The target is a PD-(D/E)XK nuclease superfamily protein from Kribbella.

Target sequence: MNFGIAMSTLAGENPLALKLYLLTRTGNVDYDEAAAMVVAACELWPARAIAAASHAAEPDAEWTSPNHSTCDLIGLAAEGITPRVLLIDVKGC

Starting nanobody, numbered sequentially along the chain: QVQLQESGGGLEQAGDSLRLSCAASGLTSSSASDGWFRQAPGKEREFVAYISSSGDRTYYTNSVKGRFTISRDNAKNTVYLQMNSLKPEDTAVYYCARSDGIYDSDSDNYPDYWGQGTQVTVSS

Here is the predicted structure of the unmutated complex.
């Protein structure tokens, strides 16, 4: 039963559990603030904490509060992705 | 259907420690996850900490990393927030919250269940 060990490792808990969330600011976004992020996380509201930790130009509440941003499931992360921000859209320059 | 009750809040001095408890009653899915939020006067409720249903994943807002620790005891259906090195900025009503991981719909942006809140006040 050699395939069982390899298949268990490949089907590990964390990679299969991660989802992709699109967070989008709903109000005005100032210069140098992030307008949107794509975050890999196991659940919707921890995705907000990861987003807030990734960018300091705006207050944490802009990501952690549903009054200031939406957070939508858009897919599944690739195997081996750990919880993190995968894409950030910064209003720039 | 699910009820959450916070306890352990109080008046503390800066630098002190305090432990909050959140006892859950009623039955949700085995994949339920928990968190703590807080709301200071005149501010919006903000995320503080998250713990997965198994307890193996935790996340914290930046302002509490290294000072606060979330934990759970699934045998007692209780979630804890250990708050060390308290600062006046930690003054808020603290709410525990529980998400029923089964209903992770595209539109859900908030935990499904909330406690009544417990006041934490930190004086300088």
């Amino acid at each position: 039963m050699n395939f069982g060990i390899a298949m268990s490792t490949l089907a590990g808990e964390n990679p299969l559990a991660l989802k992709l969330y699109l967070l989008t600011r709903t109000g005005n976004v100032d210069y140098d603030e992030a307008a949107a992020m794509v975050v890999a996380a196991c659940e919707l509201w921890p995705a907000r904490a990861i987003a807030a930790a990734s960018h300091a130009a705006e207050p944490d509440a802009e990501w952690t509060s549903p009054n200031h941003s939406t957070c939508d499931l858009i897919g599944l992360a690739a195997e081996g992705i750990t919880p993190r921000v995968l894409l950030i859209d910064v209003k720039g320059c | 259907q699910v009820q959450l009750q916070e306890s352990g809040g109080g008046l503390e001095q800066a630098g002190d420690s305090l432990r909050l408890s959140c006892a859950a009653s009623g039955l949700t899915s085995s994949s339920a996850s928990d968190g703590w939020f807080r709301q200071a006067p005149g501010k919006e409720r903000e995320f503080v900490a998250y713990i997965s249903s198994s307890g193996d994943r935790t996340y914290y807002t930046n302002s509490v990393k290294g000072r606060f620790t979330i934990s759970r005891d699934n045998a007692k259906n209780t979630v804890y927030l250990q708050m060390n090195s308290l600062k006046p900025e930690d003054t808020a009503v603290y709410y525990c919250a529980r998400s029923d991981g089964i209903y992770d719909s595209d539109s859900d942006n908030y935990p499904d269940y909330w406690g009544q809140g417990t006041q934490v006040t930190v004086s300088s």

All structures and binding outcomes here were computed rather than measured.

## Candidate 1: CDR2 and CDR3

The binder with R57N/P111R was a weaker predicted hit than the parent, the best design so far. The parent's R57, in CDR2, had rested against target C42, and its P111, in CDR3, against target W45. The candidate had no reliable pose. Replacing a compact nonpolar ring with a long charged chain may have disturbed packing around the tryptophan, though either edit could have been responsible.

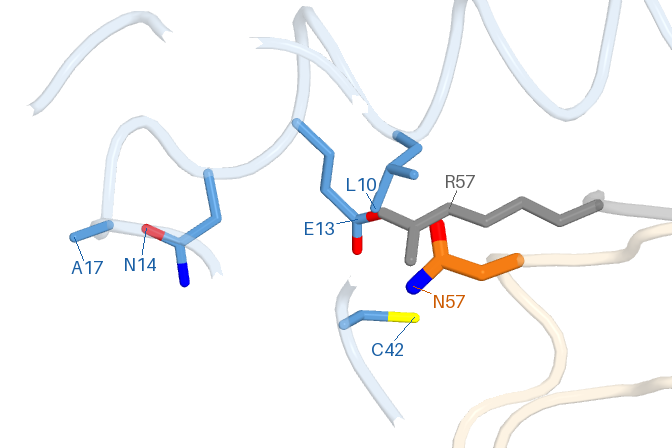
R57N near target E13, N14 and C42, with the old side chain gray, the new one orange and target residues blue. The close-ups each come from a single predicted structure, whose polar contacts are dashed; the text goes by what most predictions agree on, which may be fewer bonds.

## Candidate 2: Hydrophobic side chains

One would expect R57Y/S99V/D104L/P111M to bind more weakly than the parent. Besides altering the same contacts with target C42 and W45, it changed two CDR3 residues: S99, which had grazed target E43 and W45, and D104, which had grazed target L44. No dependable pose emerged, so added hydrophobicity brought no evident packing.

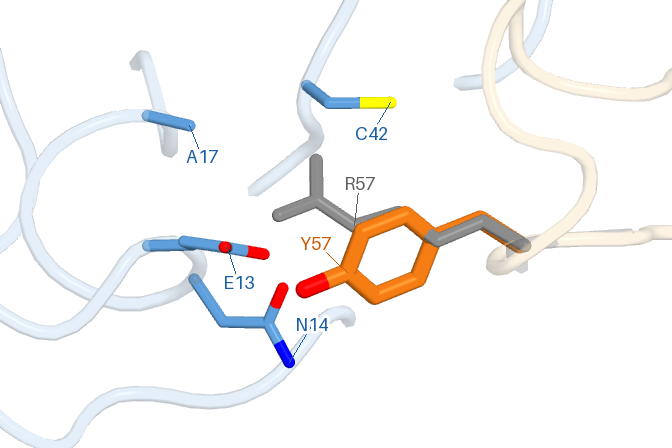
R57Y laid onto the parent's pose, near target E13, A17 and C42.

## Candidate 3: Three aspartates

Our model suggested that R57M/D104Y/D106Y/D108Y hindered recognition. The binder's D104 and D108 had only brushed target L44, and D106 had no lasting contact. Three tyrosines made CDR3 bulkier and less acidic, but the pose was too uncertain to separate their effect from that of methionine.

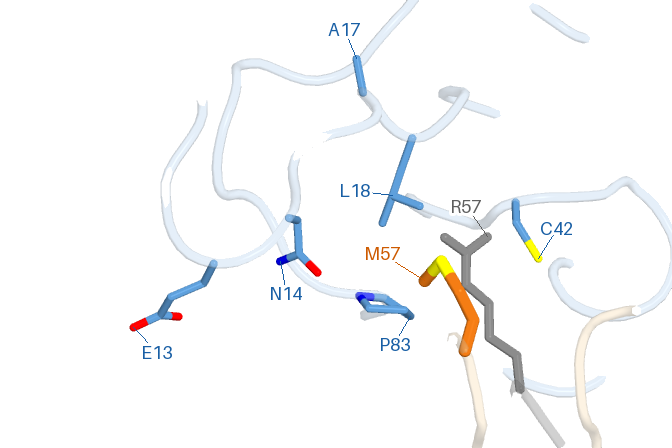
R57M near target A17, L18, C42 and P83.

## Candidate 4: Two CDR2 positions

The binder with R57H/Y59I was a stronger predicted hit and became the parent. H57 gave up the arginine's contact with target C42. Y59 had lain against target I50 and P83, whereas I59 kept only I50, a natural aliphatic partner. As the pose shifted, the binder's N109 gained a hydrogen bond to target R48 and packed against P66 instead of C71. This reseating may explain the gain, which neither edit could claim alone.

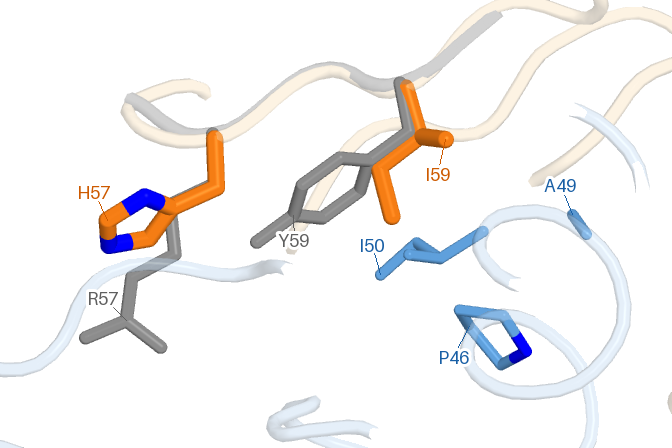
R57H/Y59I near target P46, A49 and I50, with the old binder laid onto the new pose.

## Candidate 5: Along CDR3

One would expect D106G/D108E/N109Y to bind less tightly than the parent. The binder's positions 106 and 108 remained peripheral. In a shifted pose, Y109 leaned on target R48 and P66 but lost the asparagine's hydrogen bond to R48 and its packing against L44. A large ring was apparently a poor substitute for the small amide.

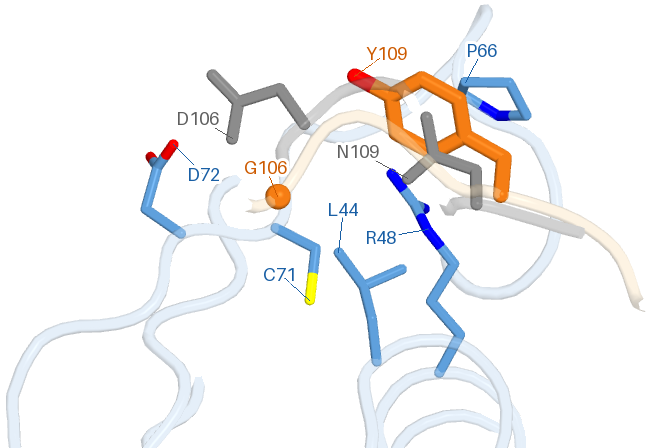
N109Y and D106G near target L44, R48, P66 and C71.

## Candidate 6: CDR1 and CDR2

Our model suggested that S33T/D34P/Y50F impaired recognition. The binder's S33, in CDR1, and Y50, in CDR2, had both hydrogen-bonded to target E43, with Y50 also covering W45 and P46. Phenylalanine removed a hydroxyl, and proline constrained the backbone at position 34, which had skimmed target W45. No trustworthy pose remained to show which mattered.

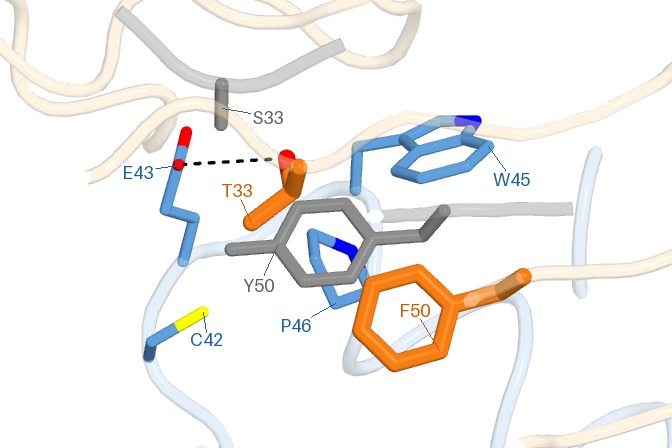
Y50F and S33T near target E43, W45 and P46.

## Candidate 7: Beside the tryptophan

The binder with D34E/G35L/S105N was a predicted hit comparable to the parent and was not kept. L35 packed against target W45, which glycine had hardly reached, while E34 and N105 contributed little. The pose moved: the binder's N62 gained a hydrogen bond to target D60, but its Y50 left W45 and its S99 lost a bond to target E43. Gains and losses seemed to cancel.

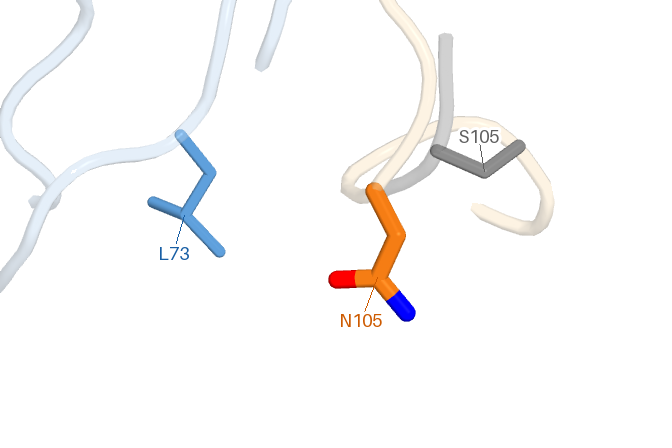
S105N near target L73.

## Candidate 8: Conservative CDR3 edits

One would expect D106N/N109S/Y110F to bind more weakly than the parent. S109 still hydrogen-bonded to target R48, F110 still met target P66, and N106 stayed marginal. Position 109 did lose its packing against target L44, but these largely preserved contacts did not clearly explain the decline.

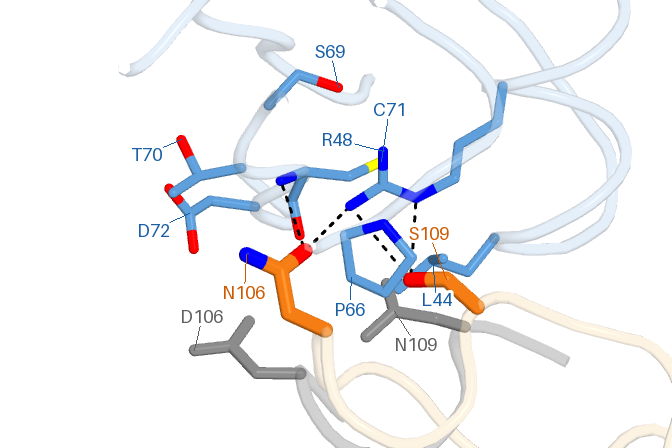
N109S and D106N near target L44, R48, P66 and C71.

## Candidate 9: Positions 106, 108 and 110

Our model suggested that D106E/D108N/Y110P severely hindered recognition, leaving no credible pose. Both aspartates had been at the fringe of target L44, whereas the binder's Y110 had packed against target P66. Proline removed an aromatic face and restricted the backbone, making it a plausible, though unisolated, cause.

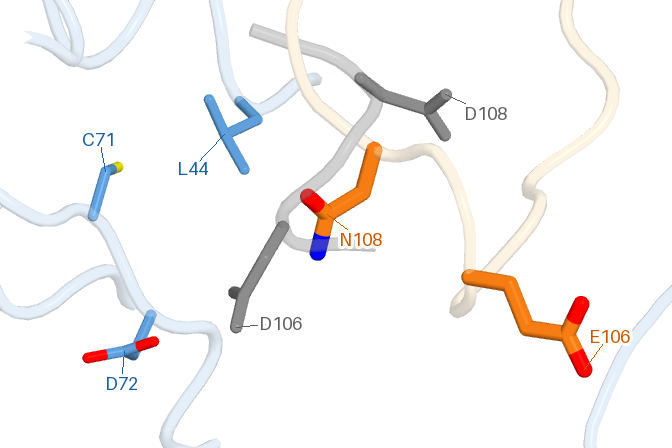
D106E and D108N laid onto the parent's pose, near target L44, C71 and D72.

## Candidate 10: A ring and a charge reversal

The binder with I59F/D104K was predicted to be about as good a hit as the parent, which was retained. F59 reached target A53 as well as I50, but the pose shifted and the binder's N62 lost its own contact with A53, perhaps an even exchange. K104, like the aspartate before it, found no steady partner.

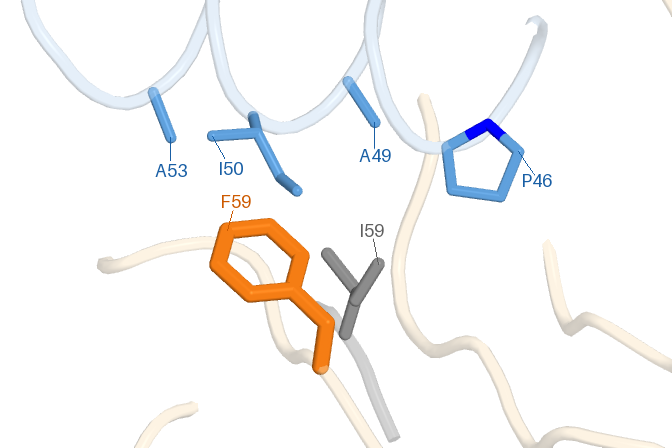
I59F near target A49, I50 and A53.

## Candidate 11: The middle of CDR3

One would expect D104P/S105M to bind far more weakly than the parent. The binder's D104 had made no persistent contact and S105 had merely brushed target L44, yet the pose became unreliable. Lost contacts could hardly explain this; proline may instead have distorted the loop.

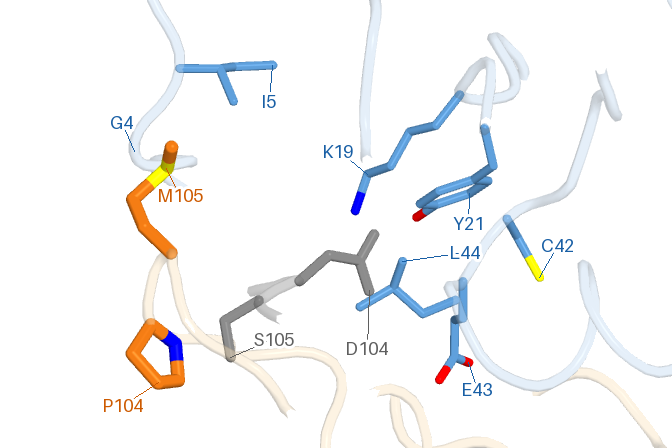
S105M and D104P near target K19, Y21, E43 and L44.

## Candidate 12: Across CDR3

Our model suggested that I102S/S105Y/N109D/P111A greatly weakened recognition, and no pose could be trusted. The binder's I102 had packed against target A11, N109 against L44 and P66, and P111 against W45. Serine and alanine offered less nonpolar surface. Aspartate might have paired with target R48, but any such benefit went unseen.

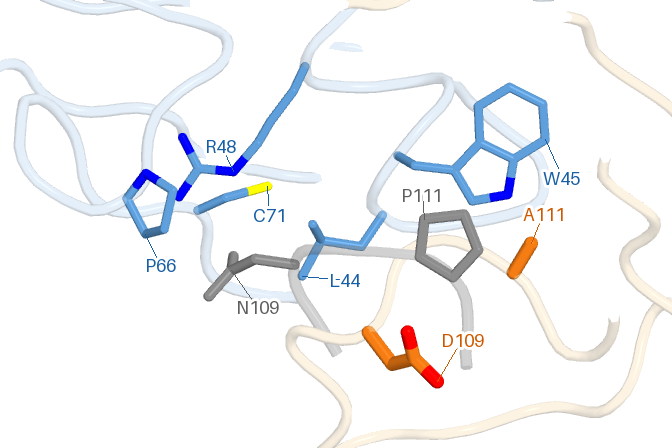
N109D and P111A near target L44, W45, R48 and P66.

## Candidate 13: Larger nonpolar groups

The binder with I59W/D106I/P111L was a much weaker predicted hit than the parent. Its position 106 had been peripheral, but I59 and P111 had sat against target I50 and W45, both on the same helix. Larger side chains may have crowded that surface, although no convincing pose was available to check.

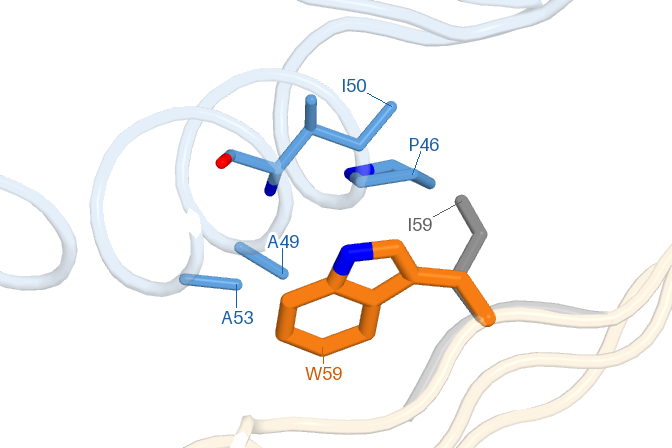
I59W laid onto the parent's pose, near target A49, I50 and A53.

## Candidate 14: Basic residues in CDR3

One would expect G101A/I102R/D104K/S105Y to bind more tightly than the parent, and it was carried forward. The contacts did not explain why. A101, R102 and Y105 had no steady partners, and K104 only grazed target K19. The shifted pose even lost the packing on target A11 and the bond from binder S99 to target E43. A change in loop shape or charge may have helped.

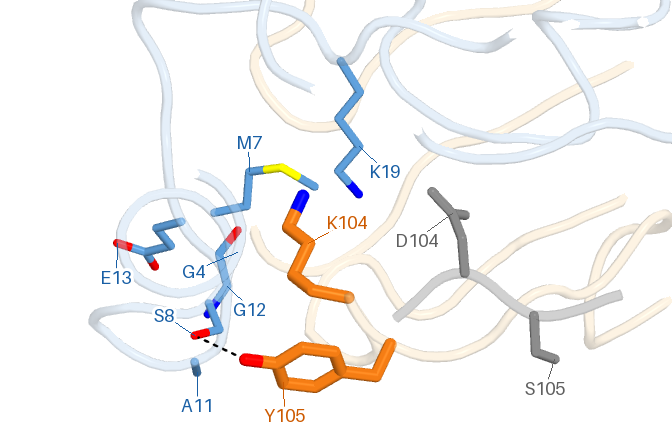
D104K and S105Y near target A11, E13 and K19, with the old binder laid onto the new pose.

## Candidate 15: Positions 33 and 59

Our model suggested that S33T/I59F hindered recognition. T33 preserved the serine's hydrogen bond to target E43, and F59 added target P83 to its contact with I50. In the altered pose, binder S99 regained its bond to E43, but Y50 lost its own, and binder N62 left target A53. The extra aromatic reach again brought no evident benefit.

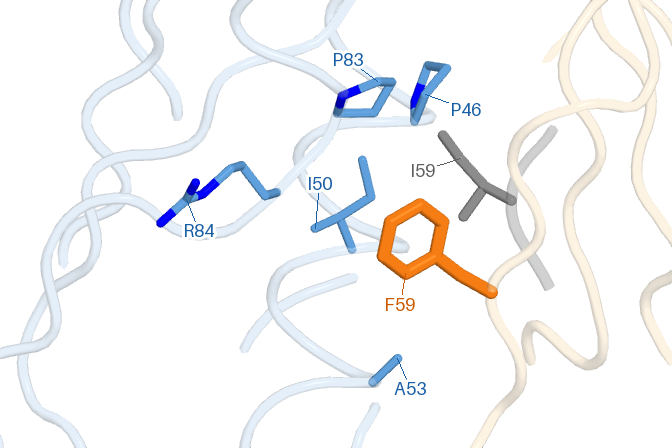
I59F near target I50, A53 and P83.

## Candidate 16: Threonine and glycine

The binder with S33T/D106G was a far weaker predicted hit than the parent. T33 kept the hydrogen bond to target E43 and also packed against it, while position 106 had no stable contact before or after. The pose shifted and binder Y50 lost its bond to E43, a small visible change for so large a decline.

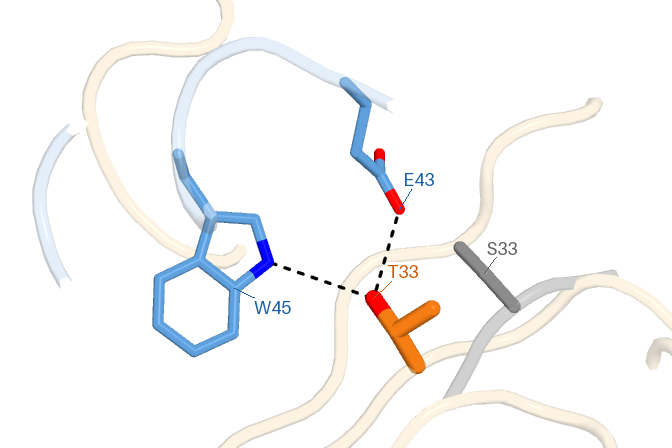
S33T near target E43 and W45.

## Candidate 17: Threonine, valine and glycine

One would expect S33T/S52V/D106G to bind more tightly than the parent, which it replaced. It differed from the previous candidate only by S52V, so valine made the difference in this background. Yet V52, in CDR2, had no steady contact, where serine had skimmed target C42; G106 had none either.

Valine probably acted by repositioning the binder. T33 exchanged the bond to target E43 for packing against W45, a suitable partner for its methyl group, and binder Y50 reached target A49. In the framework, T61 hydrogen-bonded to target D60 and N62 to the backbone of target A52. Binder Y50 again lost its bond to E43, and N109 left target L44, so neither contact appeared essential.

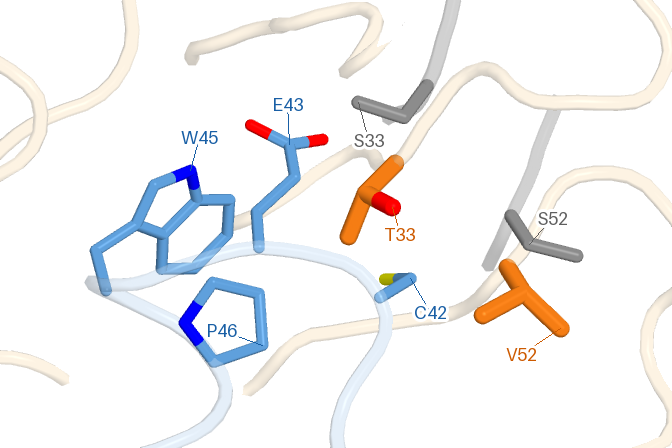
S33T and S52V near target C42, E43, W45 and P46.

## Candidate 18: Both ends of CDR3, with CDR1

Our model suggested that T33S/S99A/D108E/P111F strongly hindered recognition, with no reliable pose. All four binder positions had bordered target W45: T33 and P111 packed against it, D108 brushed it, and S99 hydrogen-bonded to both it and E43. Losing that hydroxyl while reshaping the surrounding packing probably disrupted the site.

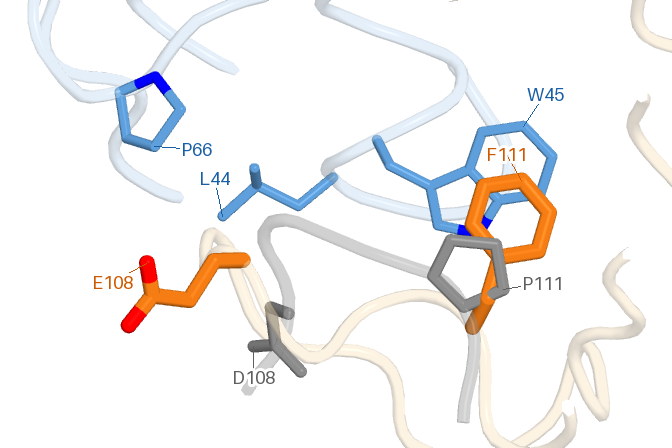
D108E and P111F laid onto the parent's pose, near target L44, W45 and P66.

## What the predictions favored

Candidate 17 was the best overall, carrying S33T/S52V/R57H/Y59I/G101A/I102R/D104K/S105Y/D106G. It was predicted to bind far better than the start, with a moderately confident interface.

Its sequence: QVQLQESGGGLEQAGDSLRLSCAASGLTSSSATDGWFRQAPGKEREFVAYIVSSGDHTIYTNSVKGRFTISRDNAKNTVYLQMNSLKPEDTAVYYCARSDARYKYGSDNYPDYWGQGTQVTVSS

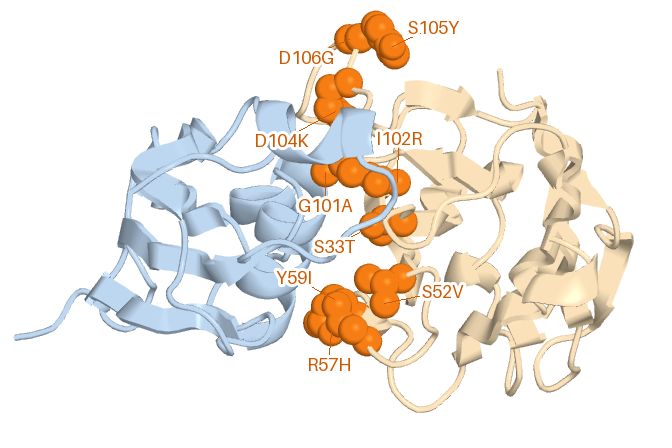
The whole final complex, with the target pale blue, the binder pale orange and side chains that differ from the start as orange spheres.

The predictions favored enclosing target W45 with the binder's aromatic F37, F47 and Y50 and compact T33 and P111. Nearby, aliphatic I59 suited target A49 and I50, while binder H57 settled against target P83 and Y110 against P66.

Polar partners surrounded this core. Target E43 accepted hydrogen bonds from binder S99 and the A101 backbone, and formed a salt bridge with K104 that had been absent when the lysine was introduced. Binder N109 supplied a small amide for target R48. In the framework, T61 and N62 bonded to target D60, E44 to target S65 and N67, and K65 to the backbone of target A53.

The predictions disfavored candidates that replaced the binder's P111 or N109, introduced prolines into its loops or put tryptophan at position 59, although these edits always came with others. They favored T33 and G106 only alongside V52, so those three are best kept together.